The target is Antenna protein.

Target sequence: MRKIEKQMCQAIQSNIDWKSANTSVHFDPESGVSIVRLHGNKIAEVSDNDMTIFDGGWQSVTTKSRLNALCDYFCISGEGVFQKDFTWYVRKFVGKINGQDVFKTEDFDNGYIFA

Starting binder: QLKGELGYKDYTPEQFEELDKLAAKWAKISTRIKKALEDGKLTEADVKEFDALYKEIKGFPGNDKAMQELAQQARNLRLEIRRYRRIQQLNQ

The two are predicted to dock like this:
């Protein structure tokens, strides 16, 4: 995990505003939601109960790295965003079958919710 | 308003005492929750109790190393609870 991404995630956990270089966190105490921005564009909304993700208008390596850092911190182990054949997908934990973790691949869409 | 610098914090003696109490409460509740998860016997009362503790941990003023470690442990256990509940929902 990159230093900036660890700091981003710690700011969300601590319910504080934070900014470093191209990345920022704004915590709204009324809603209990932290807004994550990369280059000024929203890429995530993080609450205690769920996380909503966006590509910020640009599906870059940096955007994917930020989103996966957020997933590592705030989502079930193994959930995240990946790219296959130039297309973004989401990997979602769906349960356990015969002692094995089962994941589902879903299309990435702006506003996708990990809950 | 606190600075955005992670890891900096001045605690009053009262806040240090409250942190010790919170850590002790965490140790007791987390041990019980982890056993309930292993046994497949996590109840709604357990979840409610954990959620209240989680809010206390997130609401504690400060971000020193001890608090960061506690928050990380609490977050990880919260995700284990979410995983457990999703497995139970699939089996319904």

All structures and binding outcomes here are computed predictions, not measurements.

## Mutant 1

Binder Arg86, in helix 3, touches the target's Ile76, Phe93 and Val94, pairs with its Glu79, and hydrogen-bonds to its Phe93 and Ala115 backbones. Is Arg86 to Ile likely to hurt the interaction?

No, it is predicted to help. Ile86 keeps only the contacts with target Phe93 and Val94, suggesting that a compact hydrophobic side chain suits this strand. This mutant becomes the parent sequence, the best design so far and the basis for the next comparison.

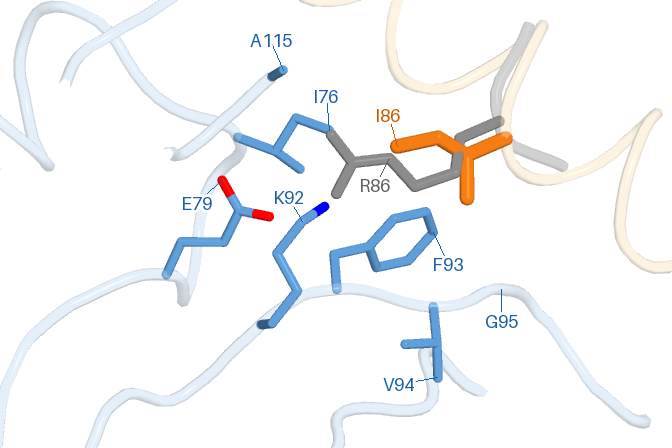
Arg86 to Ile near target Glu79, Phe93 and Val94, with the old side chain gray, the new one orange and target residues blue. In every panel, a dashed line is a polar contact in that particular model; the text follows the consensus of the predictions, so the two can differ.

## Mutant 2

Binder Arg82, in helix 3, rests against the target's Ile76 and Ala115 and hydrogen-bonds to its Asn49 backbone. In what direction, if any, would Arg82 to Gly move binding?

Sharply downward, by prediction, with no reliable bound arrangement. Glycine removes the side chain and may also loosen the helix. The parent sequence stays.

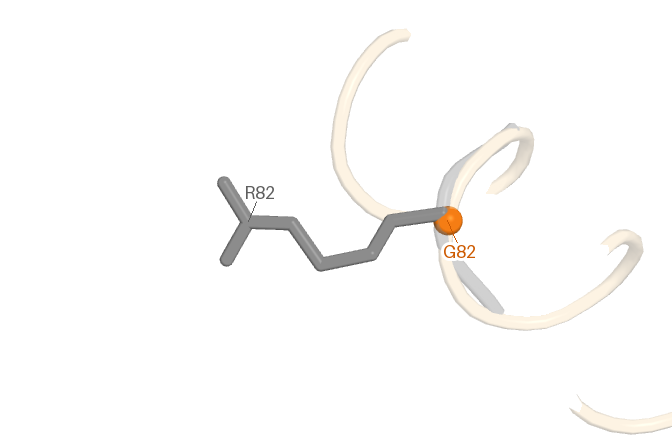
Arg82 to Gly, with the old binder overlaid on the new pose.

## Mutant 3

Binder Lys58, in helix 2, touches target Gln13, hydrogen-bonds to target Asn15 and forms a salt bridge with target Asp48. If the parent sequence acquires Lys58 to Asn, which way would binding move?

Downward, the prediction says, so Lys58 stays. Asn58 only grazes those residues, probably because it is shorter and has no charge to attract the aspartate.

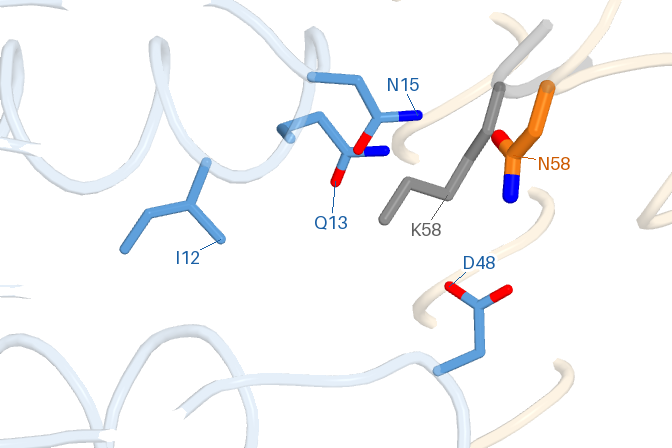
Lys58 to Asn near target Gln13, Asn15 and Asp48.

## Mutant 4

Binder Arg83, in helix 3, touches the target's Ile76 and Phe93 and forms a salt bridge with its Asp101, close to its like-charged Lys96. Would you expect Arg83 to Phe to help engagement?

No, it is predicted to hinder engagement greatly, and Arg83 stays. No dependable pose emerges, perhaps because phenylalanine offers target Asp101 no polar partner.

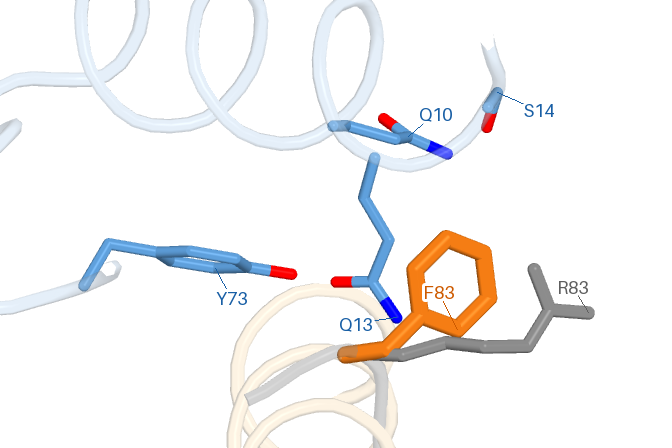
Arg83 to Phe, with the old binder overlaid on the new pose and target Gln10, Gln13, Ser14 and Tyr73 drawn.

## Mutant 5

In binder helix 3, Ala71 touches target Gln13, while Arg83 meets target Ile76, Phe93 and Asp101. Should you worry about combining Ala71 to Tyr and Arg83 to Tyr?

Yes, binding is predicted to worsen, and neither is kept. Tyr71 touches target Gln13 and Ser14. Tyr83 still meets the target's Ile76 and Phe93 and hydrogen-bonds to its Lys96 and Asp101. These bonds may not replace the salt bridge, though the added bulk at 71 could also be responsible.

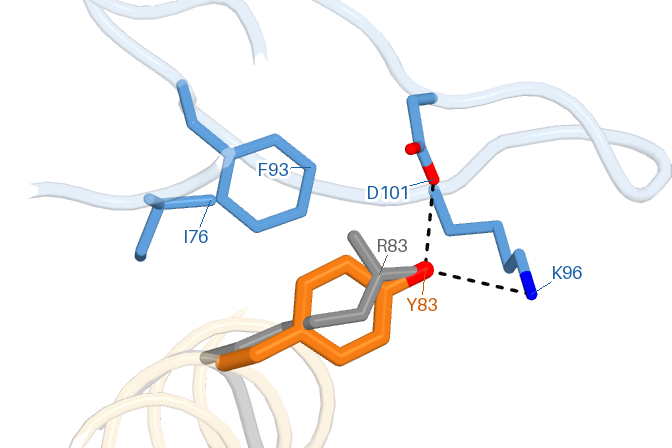
Arg83 to Tyr near target Ile76, Phe93, Lys96 and Asp101.

## Mutant 6

Binder Lys58 pairs with target Asp48. Arg75, in binder helix 3, lies against target Gln13, Tyr73 and Phe74, hydrogen-bonding to Gln13 and the Tyr73 backbone. True or false: Lys58 to Glu with Arg75 to Tyr strengthens binding?

False; predicted binding weakens, and the parent sequence stays. Glu58 puts a negative charge beside target Asp48, and Tyr75 reaches only target Phe74. Repulsion and lost hydrogen bonds may both contribute.

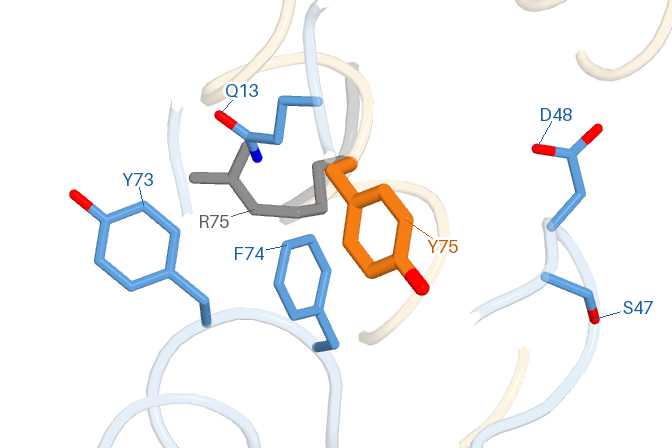
Arg75 to Tyr near target Gln13, Tyr73 and Phe74.

## Mutant 7

Gly62, in a binder loop, has no lasting target contact, while Leu90 in helix 3 touches target Gly95. Are Gly62 to His and Leu90 to Phe together likely to hurt the interaction?

No, they are predicted to help, and both join the parent sequence. His62 meets target Gln13 and hydrogen-bonds to target Ser14, while Phe90 spreads across target Val94 through Ile97. Binder Lys58 also gains hydrogen bonds. The rings plausibly cover unused surface, but their separate contributions are unknown.

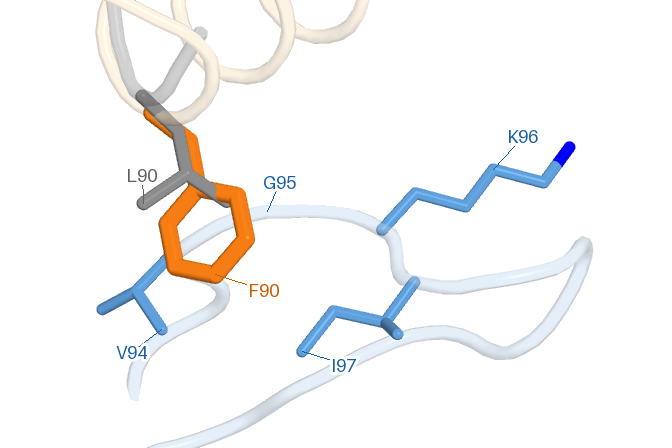
Leu90 to Phe near target Val94, Gly95, Lys96 and Ile97.

## Mutant 8

Binder Leu79, in helix 3, sits against target Phe74 and Cys75. In what direction, if any, would Leu79 to Ile move binding?

Predicted binding stays about where it is. Ile79 keeps those neighbors and adds target Ile76, so either hydrophobic shape seems to fit. The parent sequence retains Leu79.

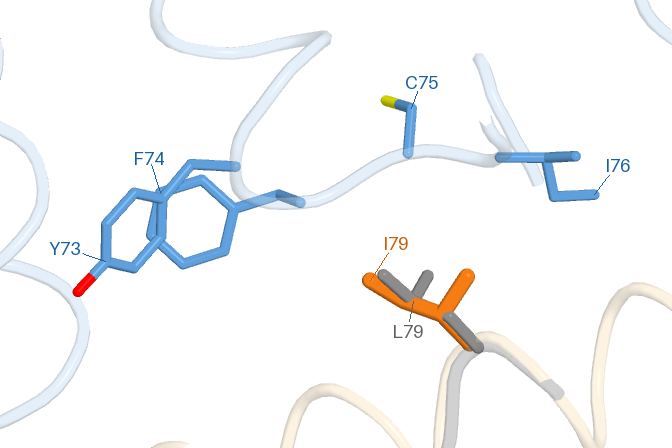
Leu79 to Ile near target Phe74, Cys75 and Ile76.

## Mutant 9

In binder helix 3, Ile87 touches target Phe93, Gly95 and Lys96, and Phe90 covers target Val94 through Ile97. Supposing the parent sequence acquires Ile87 to Phe and Phe90 to Ile, where would binding go?

Steeply downward, by prediction, so neither is kept. Phe87 reaches only target Lys96, and Ile90 only target Val94 and Gly95. The swap preserves composition, suggesting that the placement of each shape matters beyond hydrophobicity.

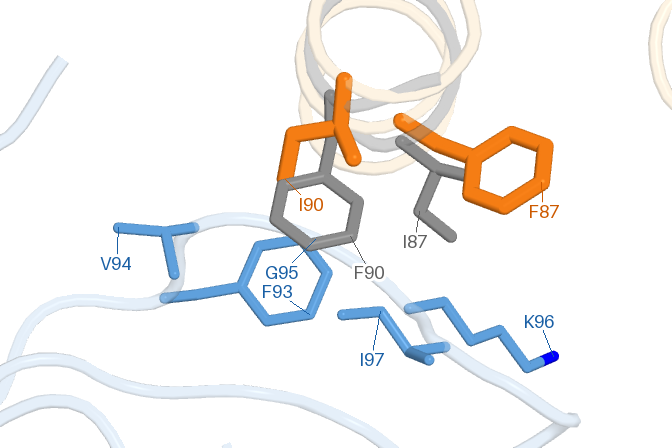
Ile87 to Phe and Phe90 to Ile beside target Phe93 through Ile97.

## Mutant 10

In binder helix 3, Arg78 touches target Asp48 and hydrogen-bonds to its backbone, while Ile87 meets target Phe93, Gly95 and Lys96. Would you expect Arg78 to Pro with Ile87 to Val to help engagement?

No, modelled engagement is far poorer, and both are dropped. Pro78 makes no consistent contact, Val87 loses target Gly95, and binder Lys58 loses hydrogen bonds to target Ile12 and Asn15. Proline may distort the helix, although valine could share the blame.

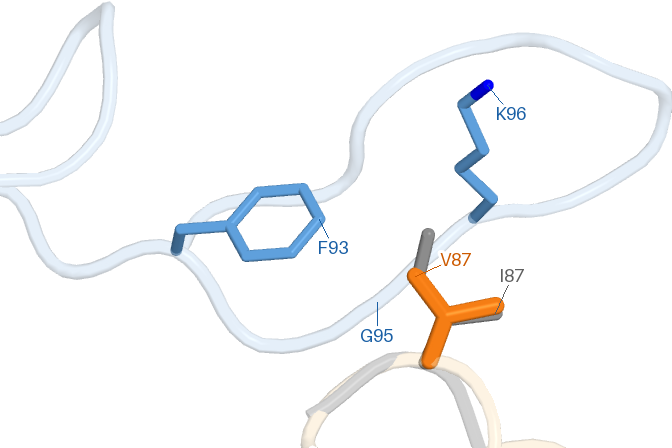
Ile87 to Val near target Phe93, Gly95 and Lys96.

## Mutant 11

Binder Gln72, in helix 3, has no regular partner on the target. Should you worry that Gln72 to Asp might wreck binding?

No, it is expected to enhance binding, and it enters the parent sequence. Asp72 only brushes target Gln13 and Tyr73, so the contacts do not explain the gain.

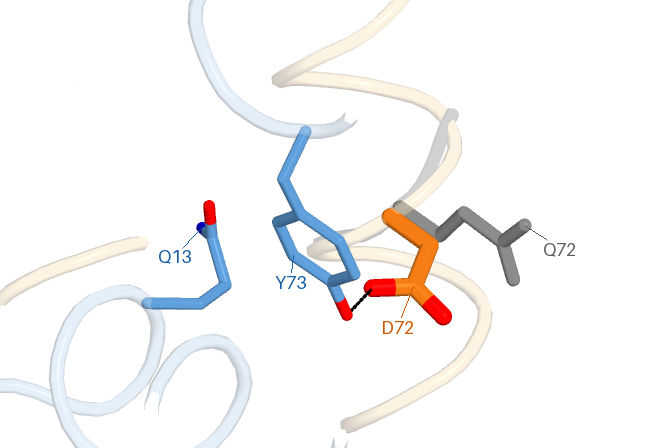
Gln72 to Asp near target Gln13 and Tyr73.

## Mutant 12

Binder Arg75 hydrogen-bonds to the target's Gln13 and Tyr73 and touches its Phe74, while binder Ile86 meets target Phe93 and Val94. True or false: Arg75 to Ile with Ile86 to Met strengthens binding?

False; computed binding gets weaker, and neither is kept. Ile75 touches target Gln13 and Tyr73 without hydrogen bonds, Met86 keeps only target Phe93, and binder Lys58 loses its salt bridge. These losses apparently outweigh new contacts from other binder residues to target Gln13.

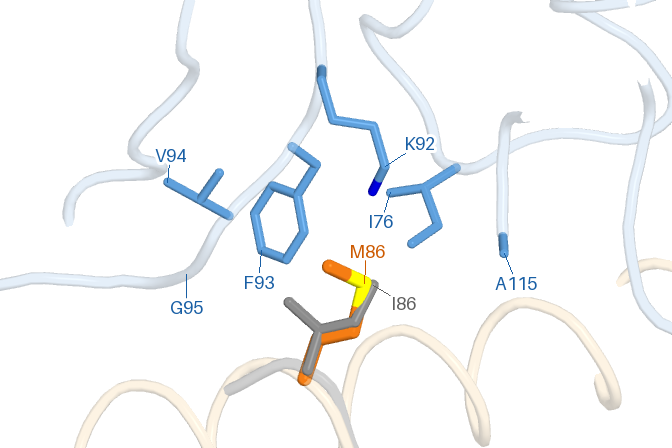
Ile86 to Met near target Ile76, Phe93 and Val94.

## Mutant 13

Neither Lys3, in the binder's N-terminal loop, nor Asp51, in helix 2, holds a consistent target contact. Are Lys3 to Leu and Asp51 to Arg together likely to hurt the interaction?

No, they are predicted to help, and both are carried forward. Arg51 hydrogen-bonds to target Asn49 as binder Arg78 and Arg82 let go of it. Leu3 only skims target Gln10, but neighboring Leu2 now engages target Cys9, Gln10 and Tyr73. The gain could come from arginine's reach, a better-seated loop, or both.

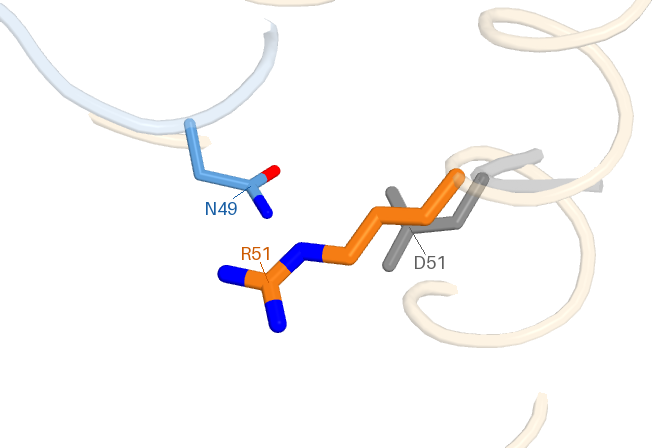
Asp51 to Arg near target Asn49.

## Mutant 14

Binder loop residue Glu5 lies along target Lys6, Gln7 and Gln10, its backbone hydrogen-bonding to the glutamines. Gly59, in binder helix 2, grazes target Asn15. Which way, if any, would Glu5 to Asp with Gly59 to Ala move binding?

Downward, by prediction, so the parent sequence stays. Ala59 still only grazes target Asn15, but Asp5 loses its hold, and binder Leu2 and Leu6 shed contacts too. The shorter side chain may unseat the loop, though it is not tested alone.

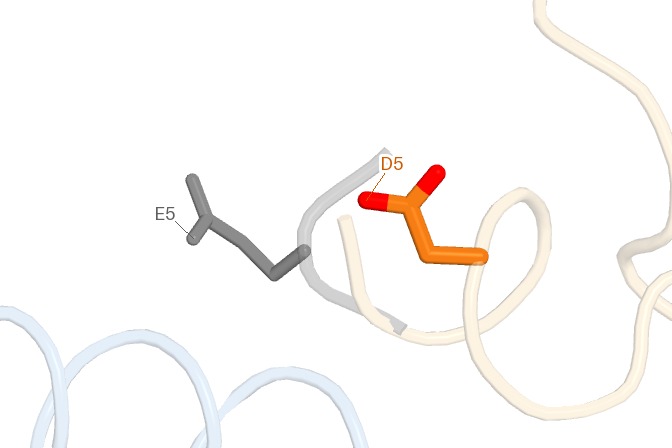
Glu5 to Asp, with the old binder overlaid on the new pose.

## Mutant 15

Binder Leu2 nestles against target Cys9, Gln10 and Tyr73, and binder Ile87 against target Phe93 and Lys96. If the parent sequence acquires Leu2 to Lys and Ile87 to Glu, which way would binding move?

It is expected to fall, and neither is kept. Glu87 retains its neighbors, but Lys2 makes no stable contact and binder Glu5 loses target Lys6 and Gln7. Charge may be a poor substitute for hydrophobic packing at either site.

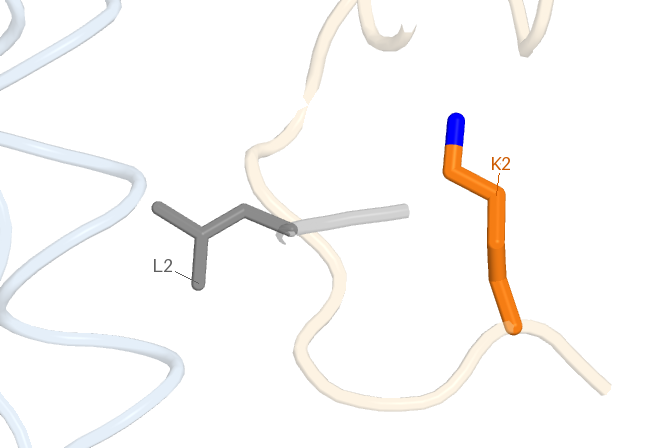
Leu2 to Lys, with the old binder overlaid on the new pose.

## Mutant 16

Binder Lys58 engages target Ile12, Gln13, Asn15 and Asp48, while adjacent Gly59 just reaches target Asn15. Would you expect Lys58 to Arg with Gly59 to Lys to help engagement?

No, the pair is predicted to hinder it severely, and the parent sequence stays. Arg58 preserves the salt bridge and hydrogen bonds, and Lys59 hardly meets the target, so local contacts explain little. Binder Leu2 loses its contacts, hinting at a wider shift in fit.

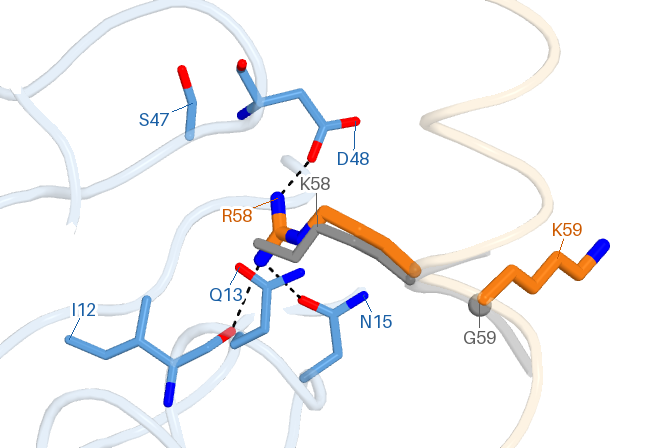
Lys58 to Arg and Gly59 to Lys near target Ile12, Gln13, Asn15 and Asp48.

## What the predictions favor

Mutant 13 ranks best overall, with predicted binding far better than the start and a confidently modelled interface. It carries Lys3 to Leu, Asp51 to Arg, Gly62 to His, Gln72 to Asp, Arg86 to Ile and Leu90 to Phe.

Final binder: QLLGELGYKDYTPEQFEELDKLAAKWAKISTRIKKALEDGKLTEADVKEFRALYKEIKGFPHNDKAMQELADQARNLRLEIRRYRIIQQFNQ

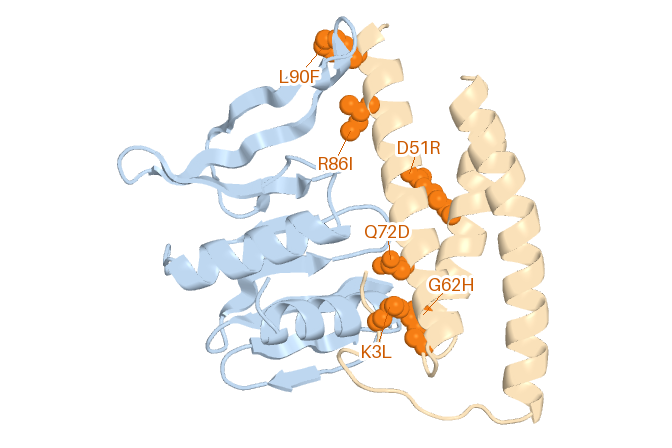
The final complex, with the target pale blue, the binder pale orange and side chains that differ from the start as orange spheres.

The predictions favor a binder whose helix 3 lays hydrophobic Ile86, Ile87 and Phe90 along the target strand from Phe93 to Ile97, with Leu or Ile at 79 against target Phe74 and Cys75. They also favor arginines on that helix: 75, 78 and 82 to hydrogen-bond to the target backbone, and 83 to pair with target Asp101.

Elsewhere, the favored binder offers Lys58 to target Asn15 and Asp48, Arg51 to target Asn49 and His62 to target Ser14. Its Leu2, Glu5 and Leu6 settle on the target helix around Gln10, and its Asp72 is preferred for unclear reasons. Support is most direct at binder positions 58, 72, 79, 82, 83 and 86, each changed alone.

The predictions disfavor Asn at binder position 58, Gly at 82 and Phe at 83. Paired mutations also caution against proline in helix 3, replacing Arg75, swapping residues 87 and 90, acid at 58, extra bulk at 58 and 59, and changes that loosen the N-terminal loop's hold on the target.